# Mutating a nanobody against C repressor

The target is C repressor: MLTTRCAPDTSLRFMSDGVTSIHKGRQPKRPHYVREWAEQRGMRAVDLAIELDVDKSVVSRWFSGSTPSEESQAKLAAFFGCEPESLFRHPDDDWLAKFFKDRERDEVERIKSTLETAFPRKAVGQTGS

The starting nanobody, numbered sequentially rather than by an antibody scheme: QVQLVESGGGLVQAGGSLTLSCVASGRTNITIYTGWFRQAPGKEREFVAAIARYSGRTNYADSVKGRFTISRDDAKNTVYLQMNSLKPEETAVYYCAASIIYGDVARAESYDYWGQGTQVTVSS

The predicted pose of the binder on its target:
Amino acid sequence: MLTTRCAPDTSLRFMSDGVTSIHKGRQPKRPHYVREWAEQRGMRAVDLAIELDVDKSVVSRWFSGSTPSEESQAKLAAFFGCEPESLFRHPDDDWLAKFFKDRERDEVERIKSTLETAFPRKAVGQTGS
Amino acid sequence: QVQLVESGGGLVQAGGSLTLSCVASGRTNITIYTGWFRQAPGKEREFVAAIARYSGRTNYADSVKGRFTISRDDAKNTVYLQMNSLKPEETAVYYCAASIIYGDVARAESYDYWGQGTQVTVSS
């Protein structure tokens, strides 16, 4: 008898890209980036623990991959100046997600075209530039 | 990405009081702490006080403890320095500074953004 989580399977669909798929009845926890958010600020686990007024061992477990509780996600997001969902994206990727949020599709395409023109990829034998 | 504007400087009699304001704009939600520094003529810039954005934890230079109070109003993106019992030797340009990187709050090198400064003159 497989123990199945009642979590939505939307994250499995996003992670399934044809070659690599997760078919086990128990799925790994969704990766989070609390360590990277803290490191962007120059903080070690002990520094973050002090600022949040939590035990250092709790932060150390987060840095080792443990998922913060919903309450802790709210505290971390408030501290970093982001939303709880942002903790599950790398800080650099979160900036991009926010930059594009709520833009019309045609505006997004114009931005992409502008960036590709301004910052073309260097050729590695074969490019379209 | 963060701009700081000080106000509230001026001339005050020794023993008097003055409140400085530092209004932040731009990407203010990424700051870790806001501090006040001062520089008297011919002297090095020195730490006065700092406040952590999230926790509200405060730090003061020993020379101002009990007389100065740093506080914040998050709705206005403003940090205040209430200065009481001012002394003539506290005549200086006062600077607001903000940090986006964790570090020693008393070191000027820990701060990434600076205001232009406001003059405080304490007369005898």

All structures and binding outcomes here are computed predictions, with no measurements behind them.

Trial 1. The mutation p.Tyr54Arg replaces a ring in the binder's CDR2 loop that rests against target Leu52, Ala78 and Phe79. The predicted direction for binding is downward, and the starting design remains the baseline. The variant has no reliable pose, plausibly because a charged side chain suits this greasy patch poorly.

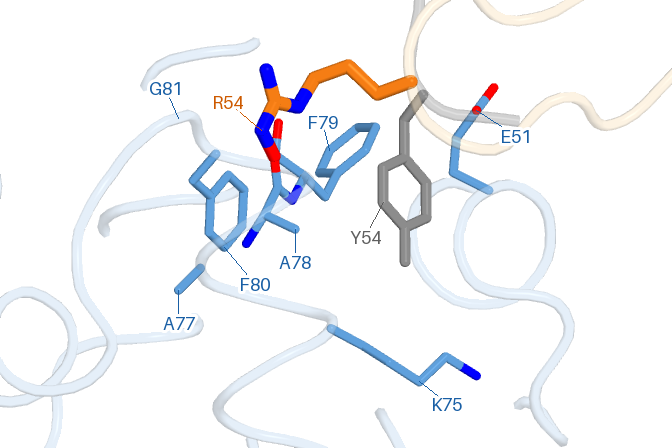
The mutation p.Tyr54Arg, with the old side chain gray, the new one orange, and target residues including Ala78 and Phe79 blue. Only one of the repeated predictions is pictured each time, with dashes for its possible hydrogen bonds; a bond that most other predictions lack is treated as absent in the text.

Trial 2. The pair p.Ala52Ser and p.Ala106Glu changes a CDR2 alanine that grazes target Glu51 and a CDR3 alanine with no lasting contact. Modelling suggests much better binding, and both mutations enter the baseline. Binder Ser52 still only grazes Glu51 and Glu106 finds no partner, but binder Ile32 now reaches target Phe79, and Ile100 gains a backbone hydrogen bond to target Arg41. The benefit may come indirectly from how the loops settle, and neither mutation can claim it alone.

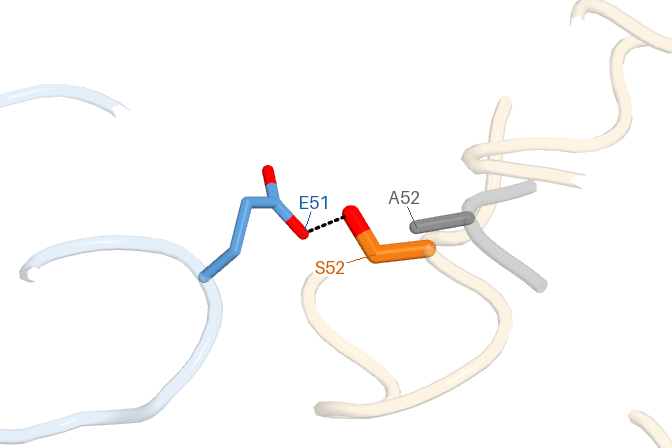
The mutation p.Ala52Ser beside target Glu51.

Trial 3. This trial combines p.Ser52Arg, p.Arg53Leu, p.Ser55Arg and p.Ile101Glu. Both serines brush target Glu51, Arg53 hydrogen-bonds to the backbone of target Ala78 and Phe79, and Ile101 lies against target Arg41. Predicted affinity comes out far behind the baseline. No dependable pose emerges. Leucine cannot make arginine's side-chain hydrogen bonds, which is one possible cause among four changes.

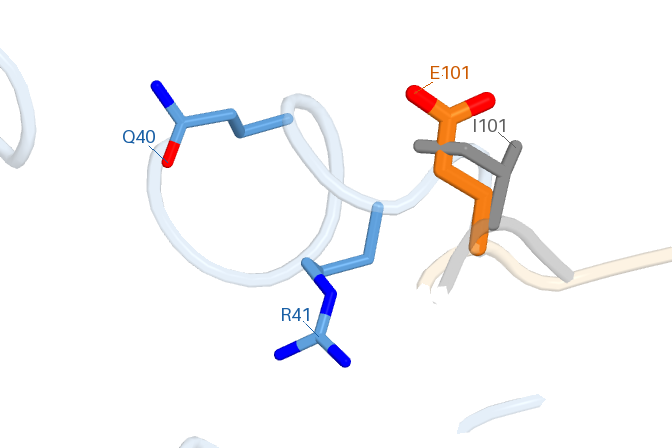
The mutation p.Ile101Glu, overlaid on the baseline pose near target Gln40 and Arg41.

Trial 4. In CDR1, p.Asn29Arg alters a contact with target Gly81, and p.Ile32Phe enlarges a side chain touching target Arg41 and Phe79. Here the pair lowers predicted binding. Yet Arg29 keeps Gly81, adding a salt bridge to target Glu83 and a hydrogen bond to the Cys82 backbone. Phe32 adds target Met43 and Phe80, and binder Tyr102 gains a hydrogen bond to target Glu51. These richer contacts do not explain the decline.

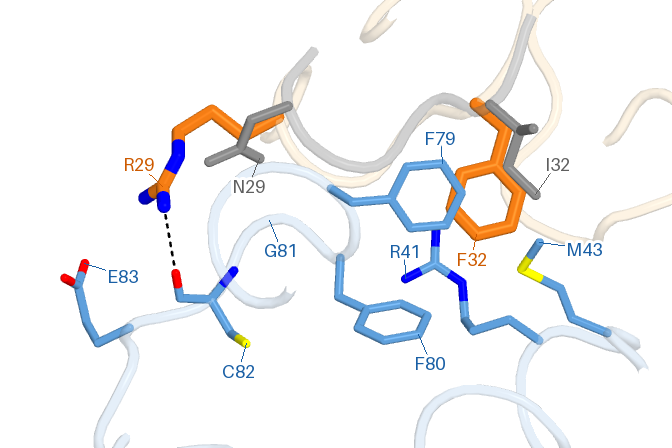
The mutations p.Asn29Arg and p.Ile32Phe among target Arg41, Phe79, Gly81 and Glu83.

Trial 5. The mutation p.Tyr54Phe takes the hydroxyl off a ring touching target Leu52, Lys75, Ala78 and Phe79, while p.Arg57Phe replaces a salt-bridge partner of target Glu51. Under these changes, expected affinity goes down sharply. The model cannot place the variant with confidence. Losing a positive charge near Glu51 may matter, though the hydroxyl could too.

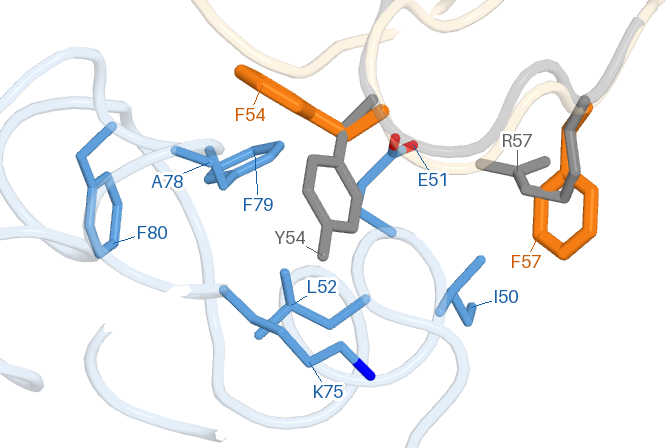
The mutations p.Tyr54Phe and p.Arg57Phe, overlaid on the baseline pose near target Glu51, Ala78 and Phe79.

Trial 6. Next come p.Ile32Lys, p.Ser52Pro, p.Arg57Asn and p.Ile101Val. Both isoleucines touch target Arg41, with Ile32 also on Phe79, while Ser52 skims target Glu51 and Arg57 pairs with its charge. For this set, modelled binding gets much worse. The pose is uncertain, but lysine might be repelled by Arg41, and proline might distort CDR2.

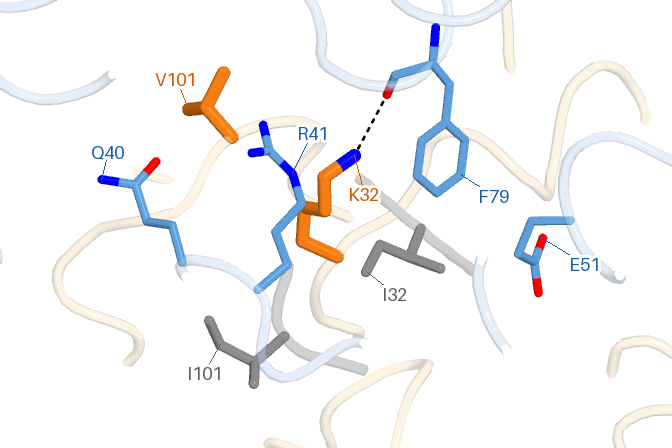
The mutations p.Ile32Lys and p.Ile101Val with target Gln40, Arg41, Glu51 and Phe79.

Trial 7. In CDR2, p.Tyr54Arg and p.Ser55Gly change residues on the target's Ala78 and Phe79 patch and at the edge of Glu51. In CDR3, p.Ile101Leu and p.Tyr102Phe change two partners of target Arg41, the tyrosine also touching Met43, Asp47 and Glu51. The predicted direction for binding is steeply downward. There is no trustworthy pose. Arg54 is unfavorable alone in trial 1, so it probably contributes here.

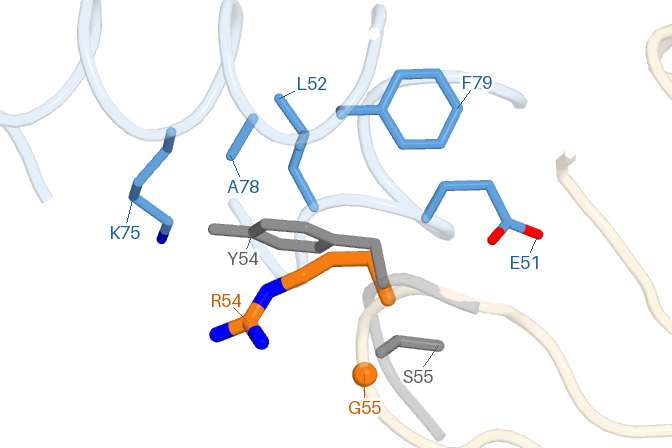
The mutations p.Tyr54Arg and p.Ser55Gly, overlaid on the baseline pose near target Glu51, Ala78 and Phe79.

Trial 8. This variant carries p.Tyr54Ile, p.Ile100Val, p.Ile101Arg and p.Arg107Pro. Tyr54 covers the patch around target Phe79, both isoleucines engage target Arg41, and Arg107 has no regular partner. The calculation suggests far poorer binding. Without a settled pose the cause is unclear, although an arginine at binder position 101 could put like charges side by side at Arg41.

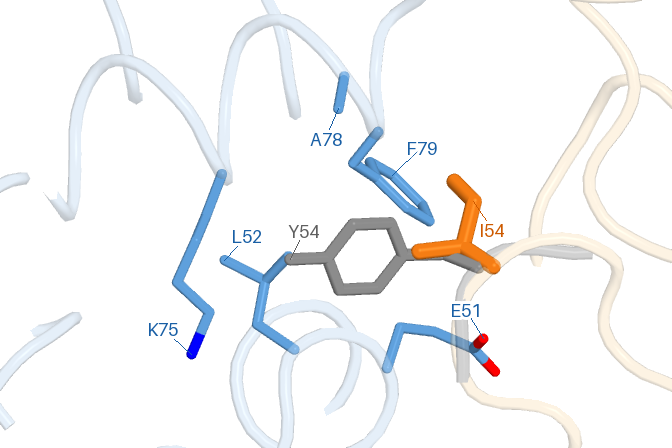
The mutation p.Tyr54Ile, overlaid on the baseline pose near target Leu52, Ala78 and Phe79.

Trial 9. The mutations p.Ile32Val and p.Ile101Leu shorten one side chain and rebranch another. Both originals touch target Arg41, and Ile32 also meets target Phe79. Set against the baseline, computed affinity falls far behind. No convincing pose is found. Since both replacements remain hydrophobic, exact shape probably matters at one or both positions.

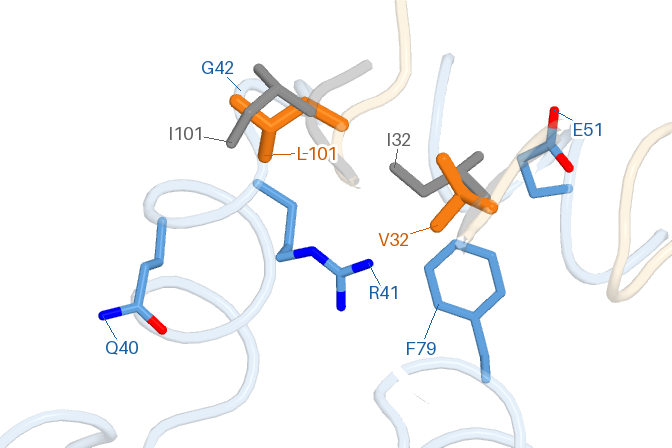
The mutations p.Ile101Leu and p.Ile32Val, overlaid on the baseline pose near target Arg41 and Phe79.

Trial 10. On its own, p.Ser52Lys lengthens a CDR2 residue that hardly reaches target Glu51. Here the mutation raises predicted binding and joins the baseline. Lys52 lies along Glu51 and forms a salt bridge with it, while binder Tyr102 gains a hydrogen bond to the same glutamate. Lysine appears to supply both the reach and the complementary charge for this acidic spot on a target helix.

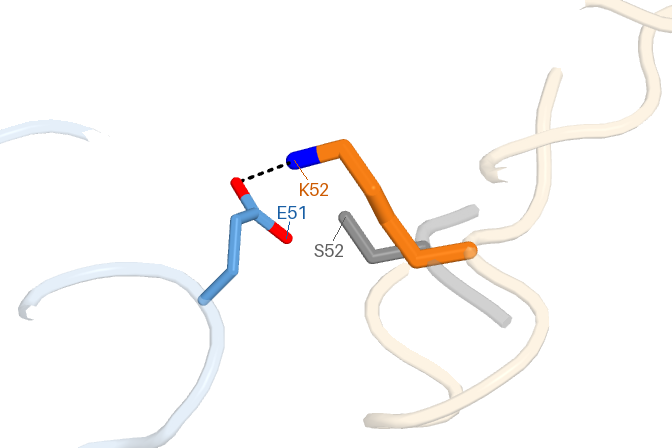
The mutation p.Ser52Lys beside target Glu51.

Trial 11. The mutation p.Tyr54Ile replaces the ring on target Leu52, Ala78 and Phe79, and p.Ile100Tyr changes a residue with a backbone hydrogen bond to target Arg41. With them come p.Gly56Lys and p.Ala108Glu, at positions lacking stable contacts. Expected affinity goes up, and all four are carried forward. Ile54 keeps Ala78 and Phe79, so that contact needs no ring. Tyr100 retains the backbone bond, leans on Arg41 and hydrogen-bonds to target Gln40, while Lys56 and Glu108 stay unengaged. The added grip of Tyr100 is a plausible reason, but no variant isolates it.

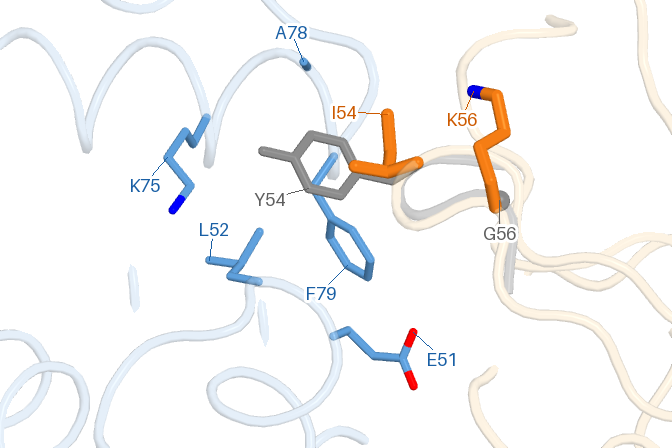
The mutations p.Tyr54Ile and p.Gly56Lys with target Glu51, Leu52, Ala78 and Phe79.

Trial 12. In CDR1, p.Arg27Pro replaces a residue that skims target Gly81 and Trp95. In CDR3, p.Tyr102Ala trims one that touches target Met43, Asp47 and Glu51 and hydrogen-bonds to Glu51 and the Arg41 backbone. When it comes to this pair, modelled binding gets worse. Pro27 has no persistent contact, and Ala102 keeps only the bond between backbones. Losing the tyrosine side chain seems the likelier cause, though the proline may share in it.

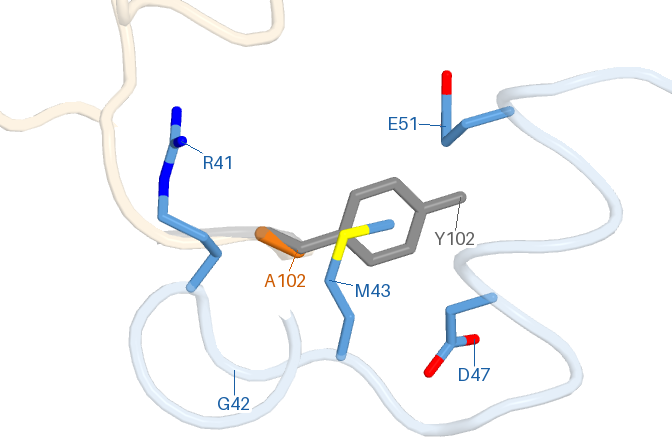
The mutation p.Tyr102Ala with target Arg41, Met43, Asp47 and Glu51.

Trial 13. The pair p.Ile32His and p.Tyr100Ser alters two neighbors of target Arg41, which also contact target Phe79 and Gln40 respectively. The prediction for binding points sharply downward. The variant's placement is unresolved. A more polar residue at 32 and a much smaller one at 100 may leave Arg41 less snugly enclosed.

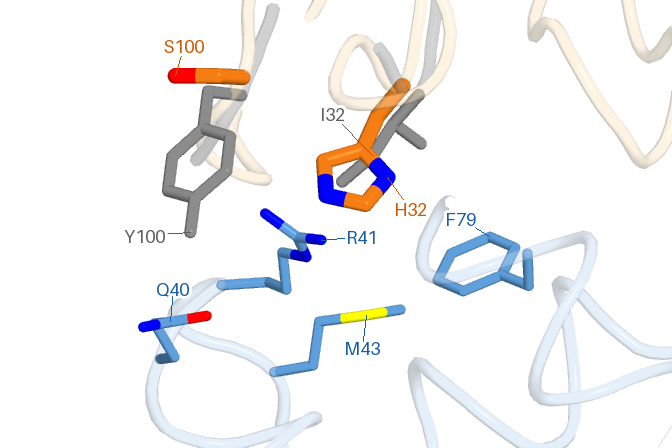
The mutations p.Ile32His and p.Tyr100Ser with target Gln40, Arg41, Met43 and Phe79.

Trial 14. This set comprises p.Ile30Gly, p.Ile32Leu, p.Tyr100Glu and p.Arg107Pro. Ile30 has a backbone hydrogen bond to target Arg41, Ile32 touches target Arg41 and Phe79, Tyr100 holds target Gln40 and Arg41, and Arg107 has no steady partner. Modelling suggests much poorer binding. Gly30 and Leu32 preserve their contacts and Pro107 remains unengaged, but Glu100 keeps only its backbone bond. Binder Ile54 loses target Ala78, while binder Arg57 regains a salt bridge to target Glu51. The losses at position 100 may contribute, and the glutamate forms no compensating salt bridge with Arg41.

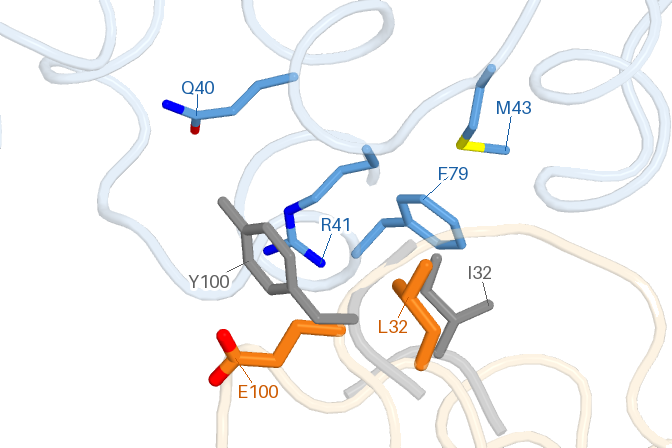
The mutations p.Ile32Leu and p.Tyr100Glu with target Gln40, Arg41, Met43 and Phe79.

Trial 15. The single mutation p.Tyr102Glu replaces the ring lying against target Met43, Asp47 and Glu51. Predicted affinity comes out far behind the baseline. No clear pose results. The likely reason is twofold: the aromatic surface disappears, and a negative charge arrives beside two acidic target residues.

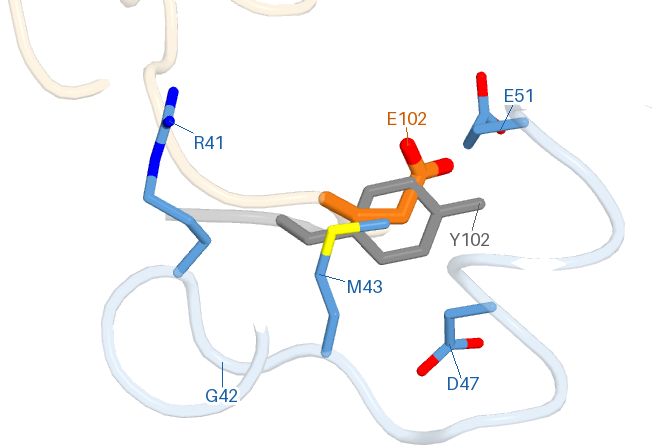
The mutation p.Tyr102Glu, overlaid on the baseline pose near target Met43, Asp47 and Glu51.

The best design is the one from trial 11, predicted to bind far better than the start and modelled with a confident interface. It carries p.Ala52Lys, p.Tyr54Ile, p.Gly56Lys, p.Ile100Tyr, p.Ala106Glu and p.Ala108Glu.

Its sequence: QVQLVESGGGLVQAGGSLTLSCVASGRTNITIYTGWFRQAPGKEREFVAAIKRISKRTNYADSVKGRFTISRDDAKNTVYLQMNSLKPEETAVYYCAASYIYGDVEREESYDYWGQGTQVTVSS

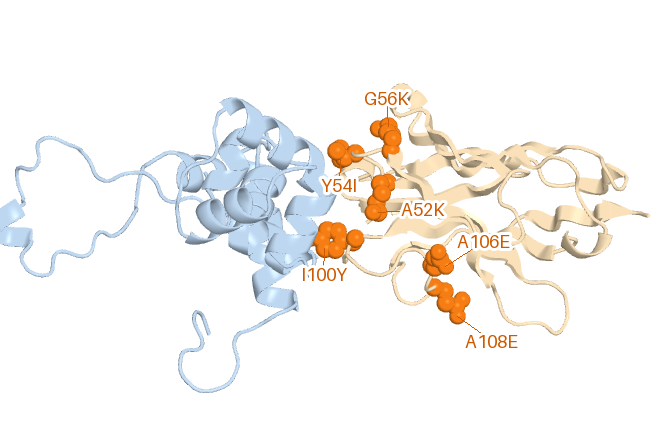
The whole final complex, with the target pale blue, the binder pale orange and the side chains that differ from the start as orange spheres.

The predictions favor a binder that surrounds target Arg41, using backbone hydrogen bonds from positions 30, 100 and 102, isoleucines at 32 and 101, and a tyrosine at 100 that also reaches target Gln40. Near target Glu51, they favor lysine at binder position 52 and tyrosine at 102. At target Ala78 and Phe79, they favor hydrogen bonds from binder Arg53 and a largely nonpolar side chain at 54, such as isoleucine or tyrosine.

They disfavor arginine at binder position 54 and glutamate at 102. Every variant that changes binder Ile32 or Ile101 also fares worse, even with conservative replacements, although neither position is tested alone. Extra contacts by themselves do not ensure better predicted binding.